The target was an integrase DNA-binding domain-containing protein from an unclassified Pseudovibrio.

Target sequence: MATRLTNSDLKNFKYEGKRIRLSDSVEEGLLVTVGAKTKTFSVYVKVAGQRLYETLGYFPELSVDEAREKVRKMKKTLCAKG

Starting antibody Fv, numbered sequentially along each chain: VH: QVQLQESGPGLVKPSETLSLTCTVSGGSISTFLIEWGWIRQPPGKGLEWIGSIDFDGRTDYNPSLKSRVTISVDTSKNQFSLKMNSMTAADTAVYYCARDGIPFKEGRRLILTSSFGYWGQGTLVTVSS VL: QSALTQPPSVSGAPGQRVAISCTGSSANIGGGYPVHWYQQLPRTAPKLLIYGGNKSPSGVPDRFSGSQSGTSASLVITGLQPEDEADYFCQSYDSSLKSLVFGTGTKVTVL

Co-folded model of the target and the binder:
Amino acid sequence: MATRLTNSDLKNFKYEGKRIRLSDSVEEGLLVTVGAKTKTFSVYVKVAGQRLYETLGYFPELSVDEAREKVRKMKKTLCAKG
Amino acid sequence: QVQLQESGPGLVKPSETLSLTCTVSGGSISTFLIEWGWIRQPPGKGLEWIGSIDFDGRTDYNPSLKSRVTISVDTSKNQFSLKMNSMTAADTAVYYCARDGIPFKEGRRLILTSSFGYWGQGTLVTVSS
Amino acid sequence: QSALTQPPSVSGAPGQRVAISCTGSSANIGGGYPVHWYQQLPRTAPKLLIYGGNKSPSGVPDRFSGSQSGTSASLVITGLQPEDEADYFCQSYDSSLKSLVFGTGTKVTVL
Repeated sequence: MATRLTNSDLKNFKYEGKRIRLSDSVEEGLLVTVGAKTKTFSVYVKVAGQRLYETLGYFPELSVDEAREKVRKMKKTLCAKG
Repeated sequence: QVQLQESGPGLVKPSETLSLTCTVSGGSISTFLIEWGWIRQPPGKGLEWIGSIDFDGRTDYNPSLKSRVTISVDTSKNQFSLKMNSMTAADTAVYYCARDGIPFKEGRRLILTSSFGYWGQGTLVTVSS
Repeated sequence: QSALTQPPSVSGAPGQRVAISCTGSSANIGGGYPVHWYQQLPRTAPKLLIYGGNKSPSGVPDRFSGSQSGTSASLVITGLQPEDEADYFCQSYDSSLKSLVFGTGTKVTVL
């Protein structure tokens, strides 16, 4: 289920013994995985009949807005090639 | 080991709706990055992709069929389903459910091919009066 | 008109090499979309043999290999065995149809 990601929610998100994956409702394809030690941004996109997955970086070193921008740039690059 | 099994009626009347269910065992329907698909094969003929549903519930359909096809997931039963409206004799085929194939890495990027690595045994659906 | 065309049949004696072509267009193979290959034994579901143009799943014999170049792809079977007698289908994505597409199919007969 997609939800609007915020830096505040990620900062306060408590790991409860199980990895949780959140999908951003603002930037389609942006994911965050909350684990015991890290909160990892990644991207999953389907462009031109291909599906791509890539790790983008970690919260809080990478903010939600910075992660969204990386996804937008990746999507533009994939569309220009295809 | 992931296994898929189709179930549903083998006979459908013209103009009615086909409903098929694929039961998945040996793995979770919600497995991250995995897509699940429906493919059909008229007797003695080739294969046609109907549509797919991914781990987040997003669907993608063959545009020639899209207006009458719905694919859905029931995570509590570990199943995904096909509904196809307005059936005609041309829709008589063996219907397969399948799971997508094998990813490979290119640098930091994981490429998830749209191939099908696991298939059900198939179920014949005949459209007849 | 099929987006991916294959010869209807090919044949070879045990131990021989056979090749199956999959001919597409700039909308599919020529656009850089990978080709996958399936074996379908009589009255069974297809089995993935080659994916991503030239990659083999675990458990597929080394005698099966794939390649693609330009607008075409090829599946090669070396050391042909009686159990290789089956139908073979290629598969790719077609950007004009916006759909996954399968080839017309090739029956391999072992003489």

All structures and binding effects described here were predicted by computation, and none was measured.

The first mutant carried heavy-chain Phe32→Tyr + Glu35→Gln + Phe55→Tyr. Phe32 had rested against target Arg21, Leu31 and Tyr53, Glu35 had formed salt bridges with target Lys46 and Arg51, and Phe55 had lain against target Tyr44. When assessed, the mutant was predicted to fall far short of the baseline, which was still the starting design. No reliable pose emerged. Removing a negative charge beside basic residues may have been costly, as may adding hydroxyls to packed rings, but the effects could not be separated.

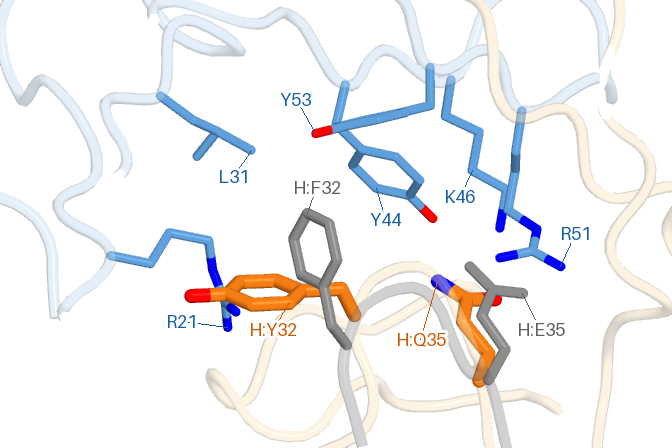
Heavy-chain Phe32→Tyr + Glu35→Gln are overlaid on the earlier pose near target Arg21, Leu31, Tyr44, Lys46, Arg51 and Tyr53, with old side chains gray, new ones orange and target residues blue. Each close-up shows one of several predicted models, with close polar atoms joined by dashes; some don't hold up in repeat predictions, and the text doesn't count them.

The next mutant combined heavy-chain Leu33→Phe + Leu110→Asn + Ile111→Phe. Leu33, in CDR-H1, had packed against target Tyr44 and Tyr53 and made a backbone hydrogen bond to Arg51. In CDR-H3, Leu110 had lain against target Tyr53 and paired with its backbone, while Ile111 had touched target Leu52. With these substitutions, predicted affinity stayed about level, and the baseline was retained. The pose shifted: Phe33 also reached target Leu31, and Phe111 added target Gln50, Leu78 and a backbone bond with Arg51. However, Asn110 lost the backbone pairing, and heavy-chain Glu35 lost its salt bridge to target Arg51. Gains and losses probably cancelled.

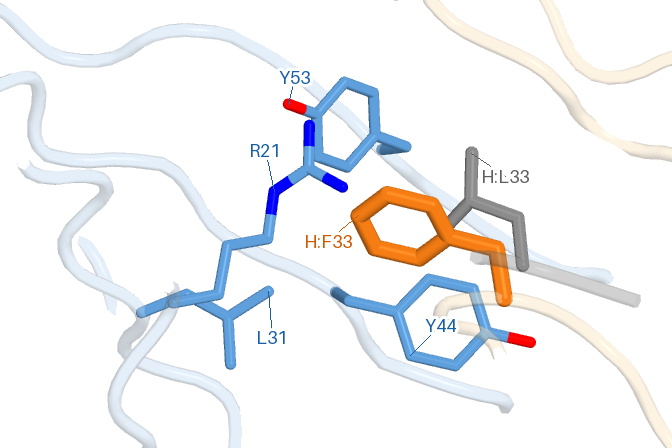
Heavy-chain Leu33→Phe is shown with target Arg21, Leu31, Tyr44 and Tyr53.

Heavy-chain Arg58→Lys altered a CDR-H2 residue that had no lasting contact with the target. Against the baseline, it was predicted to leave binding essentially unchanged, and it was not kept. Lys58 did form a salt bridge with target Glu28, but an ion pair at the edge of an interface may barely repay the cost of displacing water.

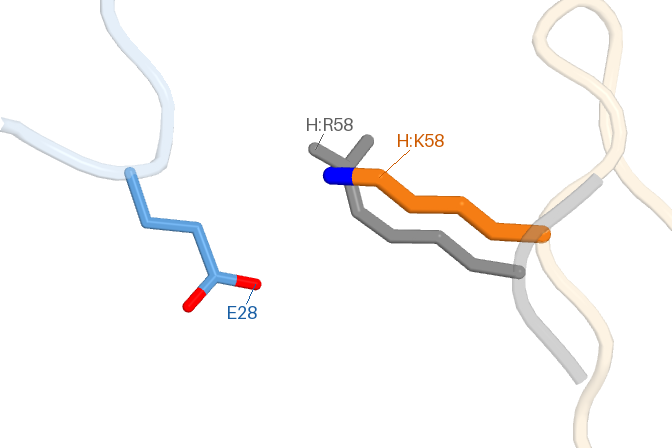
Heavy-chain Arg58→Lys is shown with target Glu28.

Heavy-chain Leu33→Gly removed the side chain that lay against target Tyr44 and Tyr53. The binder bearing it was predicted to hold the target far more weakly than the baseline, and no dependable pose was found. Glycine offers no side-chain carbon for packing and also frees the backbone, which may have unsettled the loop and its hydrogen bond to target Arg51.

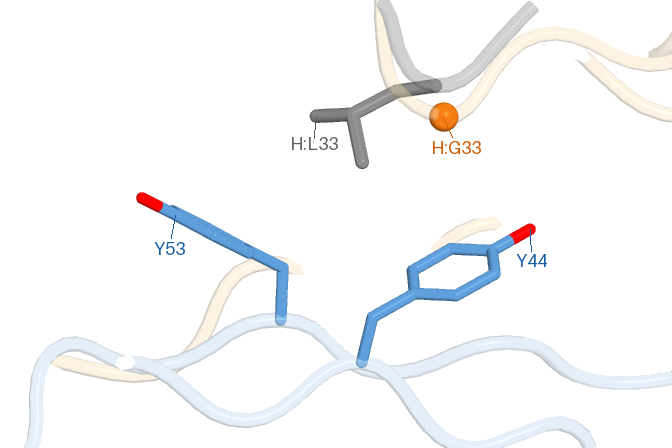
Heavy-chain Leu33→Gly is shown with target Tyr44 and Tyr53.

Heavy-chain Phe104→Tyr + Leu110→His + Leu112→Phe all fell within CDR-H3. Phe104 had made no steady contact, Leu110 had paired with target Tyr53, and Leu112 had packed against target Tyr44, Arg51 and Leu52 while bonding to the Arg51 backbone. This mutant was a stronger predicted binder and became the baseline. Tyr104 stayed clear of the target, His110 preserved the contacts of the leucine, and Phe112 kept the backbone bond but packed only against Arg51. An aromatic face can suit the flat, charged end of an arginine, although this mutant alone could not assign the credit.

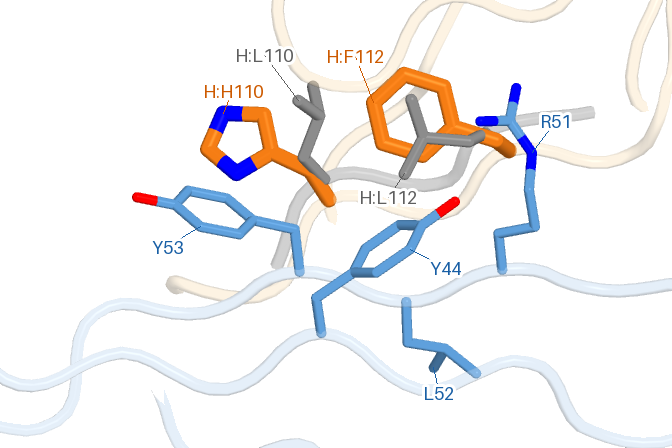
Heavy-chain Leu112→Phe + Leu110→His are shown with target Tyr44, Arg51, Leu52 and Tyr53.

Light-chain Tyr93→Glu replaced a CDR-L3 ring that had rested on the target loop at Ala48 and Gly49. Compared with the baseline, predicted binding was stronger, and the substitution was carried forward. Glu93 formed a salt bridge with target Lys46. New packing also appeared, with light-chain Tyr33 on target Gly49, and both light-chain Pro34 and heavy-chain Ile111 on target Gln50. A carboxylate apparently suited this basic patch better than a ring did.

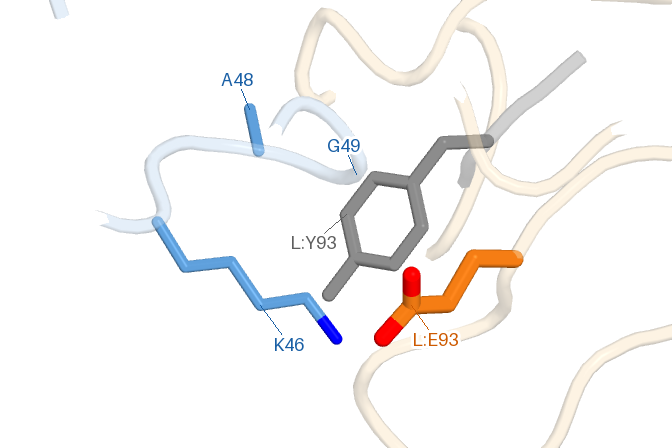
Light-chain Tyr93→Glu is shown with target Lys46, Ala48 and Gly49.

Heavy-chain Phe112→Leu restored the original residue where the ring had lain against target Arg51 and the backbone had bonded to it. On assessment, the mutant was predicted to underperform the baseline, so Phe112 stayed. Leu112 made the same kinds of contact, while heavy-chain Phe55 gained target Arg21 and heavy-chain Arg109 lost target Met74. These contacts did not clearly explain the decline, but the isolated reversion supported a preference for an aromatic ring beside Arg51.

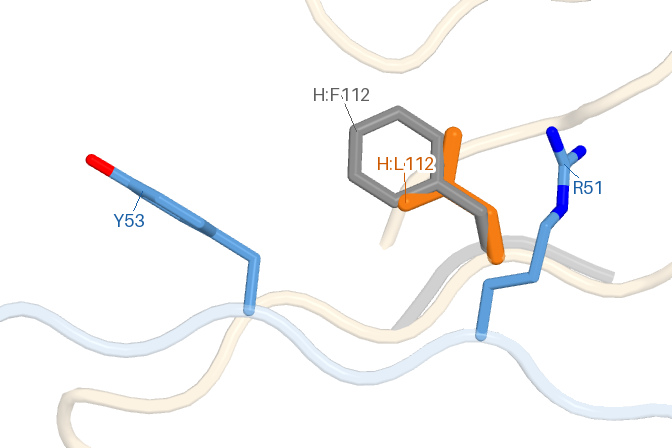
Heavy-chain Phe112→Leu is shown with target Arg51 and Tyr53.

Another mutant joined heavy-chain Phe32→Trp + His110→Asn + light-chain Tyr33→Arg. Phe32 had touched target Arg21, Leu31 and Tyr53, His110 had paired with the Tyr53 backbone, and Tyr33 had covered target Ala48 and Gly49. With these changes, affinity was expected to drop sharply, and the baseline stood. Asn110 maintained the pairing, but Trp32 lost Tyr53, and Arg33 retained only Ala48. Tryptophan may have fitted poorly, or arginine may have been unwelcome near an already basic surface.

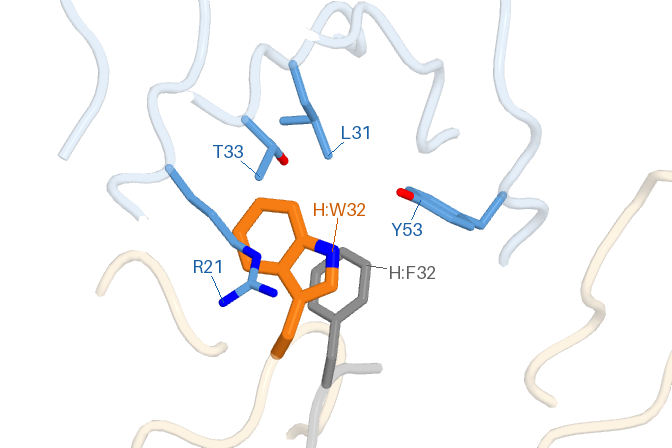
Heavy-chain Phe32→Trp is shown with target Arg21, Leu31, Thr33 and Tyr53.

Next came heavy-chain Asp100→Tyr + Phe112→Asn + light-chain Gly31→Ala + Tyr33→Lys. Asp100 had formed a salt bridge with target Arg51, against which Phe112 also packed. Gly31 had grazed target Ala48, and Tyr33 had covered Ala48 and Gly49. Against the baseline, this set was predicted to give a much poorer binder, and it was discarded. Tyr100 lost the salt bridge, Asn112 kept only the backbone bond, Ala31 brushed target Gly82, and Lys33 touched only Ala48. Heavy-chain Leu33 also lost its bond to Arg51. Stripping several partners from that arginine together was a plausible cause.

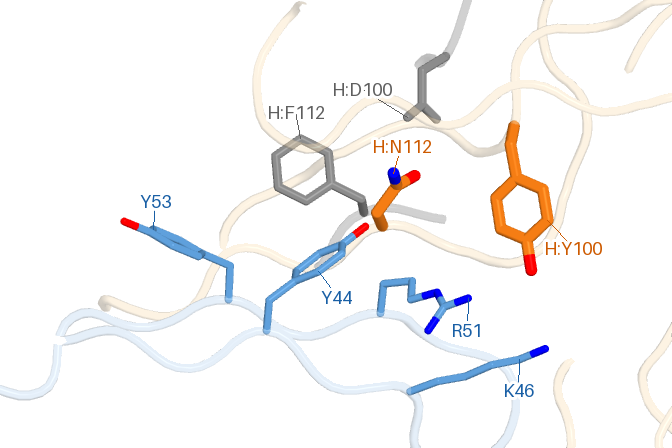
Heavy-chain Phe112→Asn + Asp100→Tyr are shown with target Tyr44, Lys46, Arg51 and Tyr53.

The following mutant carried heavy-chain Tyr104→Trp + Arg108→Lys + Ser114→Asp + light-chain Lys55→Arg. In the baseline, Tyr104 now hydrogen-bonded to target Gln50, Arg108 lay against target Glu54, Ser114 skimmed target Gly49, and Lys55 had no stable contact. The binder bearing these substitutions was predicted to hold the target better and became the new baseline. Trp104 only brushed Gln50, Lys108 stayed against Glu54, and Arg55 remained out of contact. Asp114 formed salt bridges with target Lys46 and Arg51, making it the likeliest contributor, though it had not been tested alone.

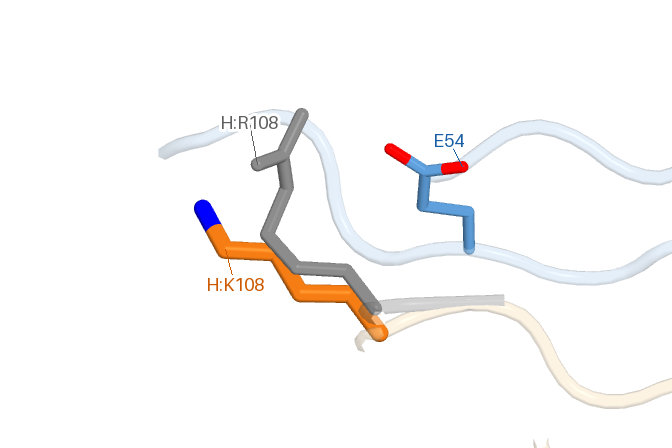
Heavy-chain Arg108→Lys is shown with target Glu54.

Heavy-chain Asp114→Gly removed the carboxylate that bridged target Lys46 and Arg51. The result was a far weaker predicted binder than the baseline, and Asp114 was retained. Gly114 made no persistent contact. Heavy-chain Glu35 and Asp56 picked up salt bridges to target Lys46 and Arg21, respectively, but heavy-chain Arg109 lost target Leu52 and Glu54, and heavy-chain Phe32 lost target Leu31. The aspartate therefore seemed to anchor the loop, although the flexibility of glycine may have added to the loss.

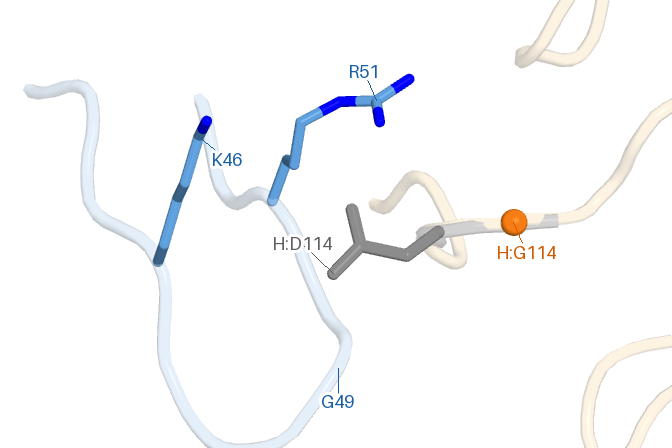
Heavy-chain Asp114→Gly is shown with target Lys46, Gly49 and Arg51.

Heavy-chain Leu33→Ala + Asp100→Ser + light-chain Tyr33→Phe trimmed several side chains. Leu33 had packed against target Tyr44 and Tyr53, Asp100 had paired with target Arg51, and Tyr33 had covered target Ala48 and Gly49. The mutant and the baseline were about equivalent in predicted binding, so the baseline remained. Ala33 kept Tyr44 and the backbone bond to Arg51, suggesting that a methyl group could suffice where glycine had not. Ser100 gave up the salt bridge, perhaps tolerably because heavy-chain Asp114 and Glu35 also served Arg51. Light-chain Phe33 preserved the loop contacts without a hydroxyl.

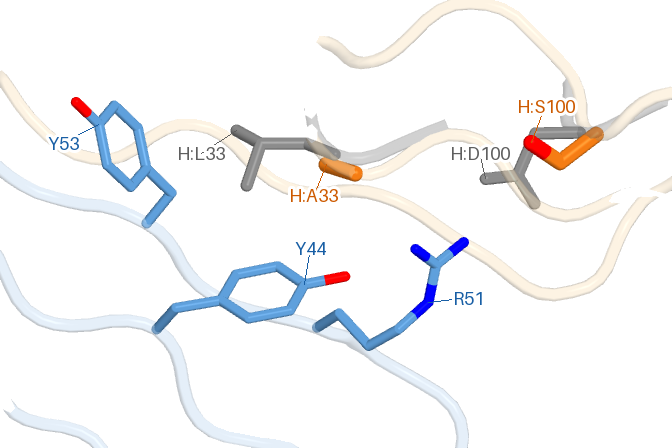
Heavy-chain Leu33→Ala + Asp100→Ser are shown with target Tyr44, Arg51 and Tyr53.

A further mutant combined heavy-chain Leu33→Lys + Lys108→Tyr + Arg109→Gly + Ile111→Val. Leu33 had contacted target Tyr44, Arg51 and Tyr53, and Lys108 had lain against target Glu54. Arg109 had formed a salt bridge with Glu54 and touched target Leu52, while Ile111 had packed against Gln50 and Leu52. When assessed, this mutant was predicted to perform far below the baseline and was dropped. It gave no trustworthy pose. A new positive charge near Arg51, the loss of positive charges near Glu54 and thinner packing on Leu52 could each have contributed.

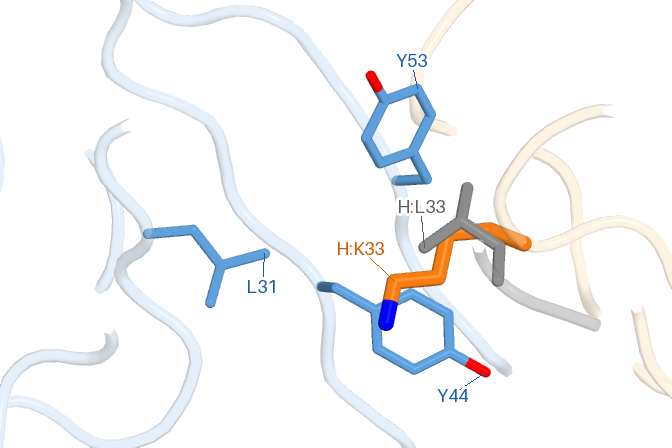
Heavy-chain Leu33→Lys is shown with target Leu31, Tyr44 and Tyr53.

Heavy-chain Phe112→Tyr added a hydroxyl to the ring lying against target Arg51. With this substitution, affinity was expected to hold steady, and the baseline was kept. Tyr112 retained both the packing and the backbone bond. Together with the leucine reversion, this suggested that the ring mattered and the hydroxyl did little.

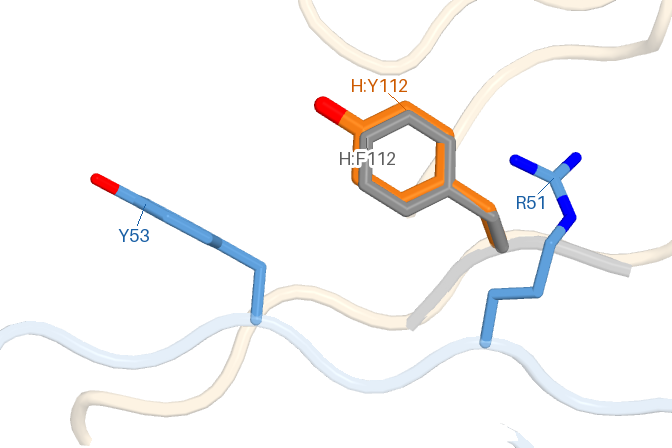
Heavy-chain Phe112→Tyr is shown with target Arg51 and Tyr53.

Light-chain Gly32→Asp changed a CDR-L1 residue that only grazed target Ala48. Against the baseline, it was predicted to leave binding much the same, and it was not adopted. Asp32 likewise only grazed Ala48, so the added charge apparently helped little without a basic partner in reach.

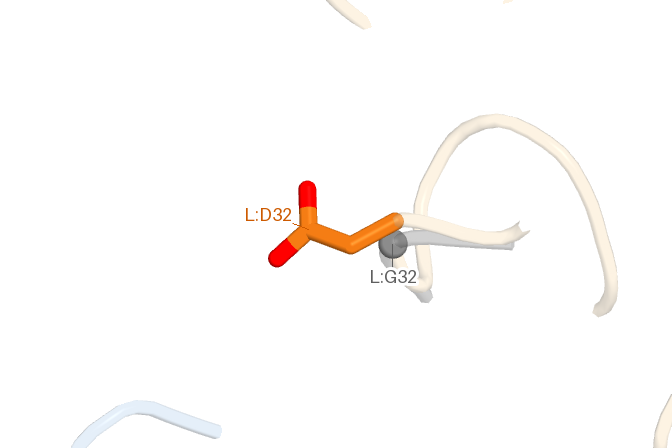
Light-chain Gly32→Asp is shown, with no target residue near enough to be drawn.

The best design was therefore the last baseline, carrying heavy-chain Phe104→Trp + Arg108→Lys + Leu110→His + Leu112→Phe + Ser114→Asp and light-chain Lys55→Arg + Tyr93→Glu. It was predicted to bind far better than the starting design, through a confidently modelled interface.

Final sequence: VH: QVQLQESGPGLVKPSETLSLTCTVSGGSISTFLIEWGWIRQPPGKGLEWIGSIDFDGRTDYNPSLKSRVTISVDTSKNQFSLKMNSMTAADTAVYYCARDGIPWKEGKRHIFTDSFGYWGQGTLVTVSS VL: QSALTQPPSVSGAPGQRVAISCTGSSANIGGGYPVHWYQQLPRTAPKLLIYGGNRSPSGVPDRFSGSQSGTSASLVITGLQPEDEADYFCQSEDSSLKSLVFGTGTKVTVL

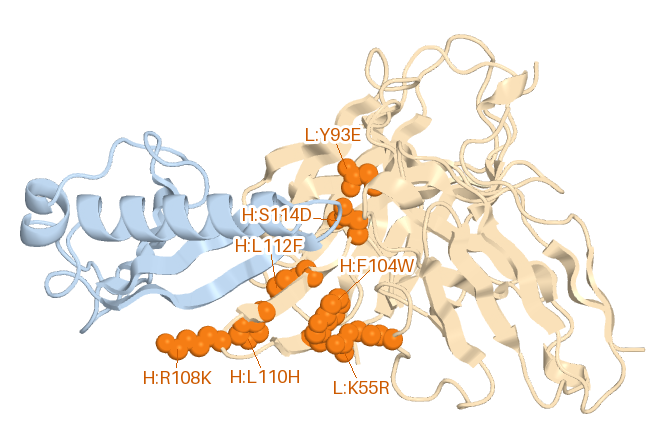
The whole final complex is shown with the target pale blue, the binder pale orange and the side chains that differ from the start as orange spheres.

Overall, the predictions favored carboxylates placed within reach of target Lys46 and Arg51. Heavy-chain Asp114 and light-chain Glu93 had the clearest support, with heavy-chain Glu35 alongside them and heavy-chain Asp100 apparently replaceable by serine once Asp114 was present. They also favored CDR-H3 backbone pairing with the target strand at Arg51 and Tyr53, and an aromatic ring at heavy-chain position 112. The best design further kept heavy-chain Phe32 on target Arg21, Leu31 and Tyr53, a nonpolar side chain at heavy-chain position 33 against target Tyr44, heavy-chain Arg109 and Ile111 over target Leu52 with the arginine paired to Glu54, and a ring at light-chain position 33 over target Ala48 and Gly49.

The predictions clearly disfavored glycine at heavy-chain positions 33 and 114. Positive charge at position 33 of either chain and polar or larger rings at heavy-chain position 32 also looked risky, though these appeared only in combined mutants. Charge changes at the rim of the interface brought no predicted gain on their own.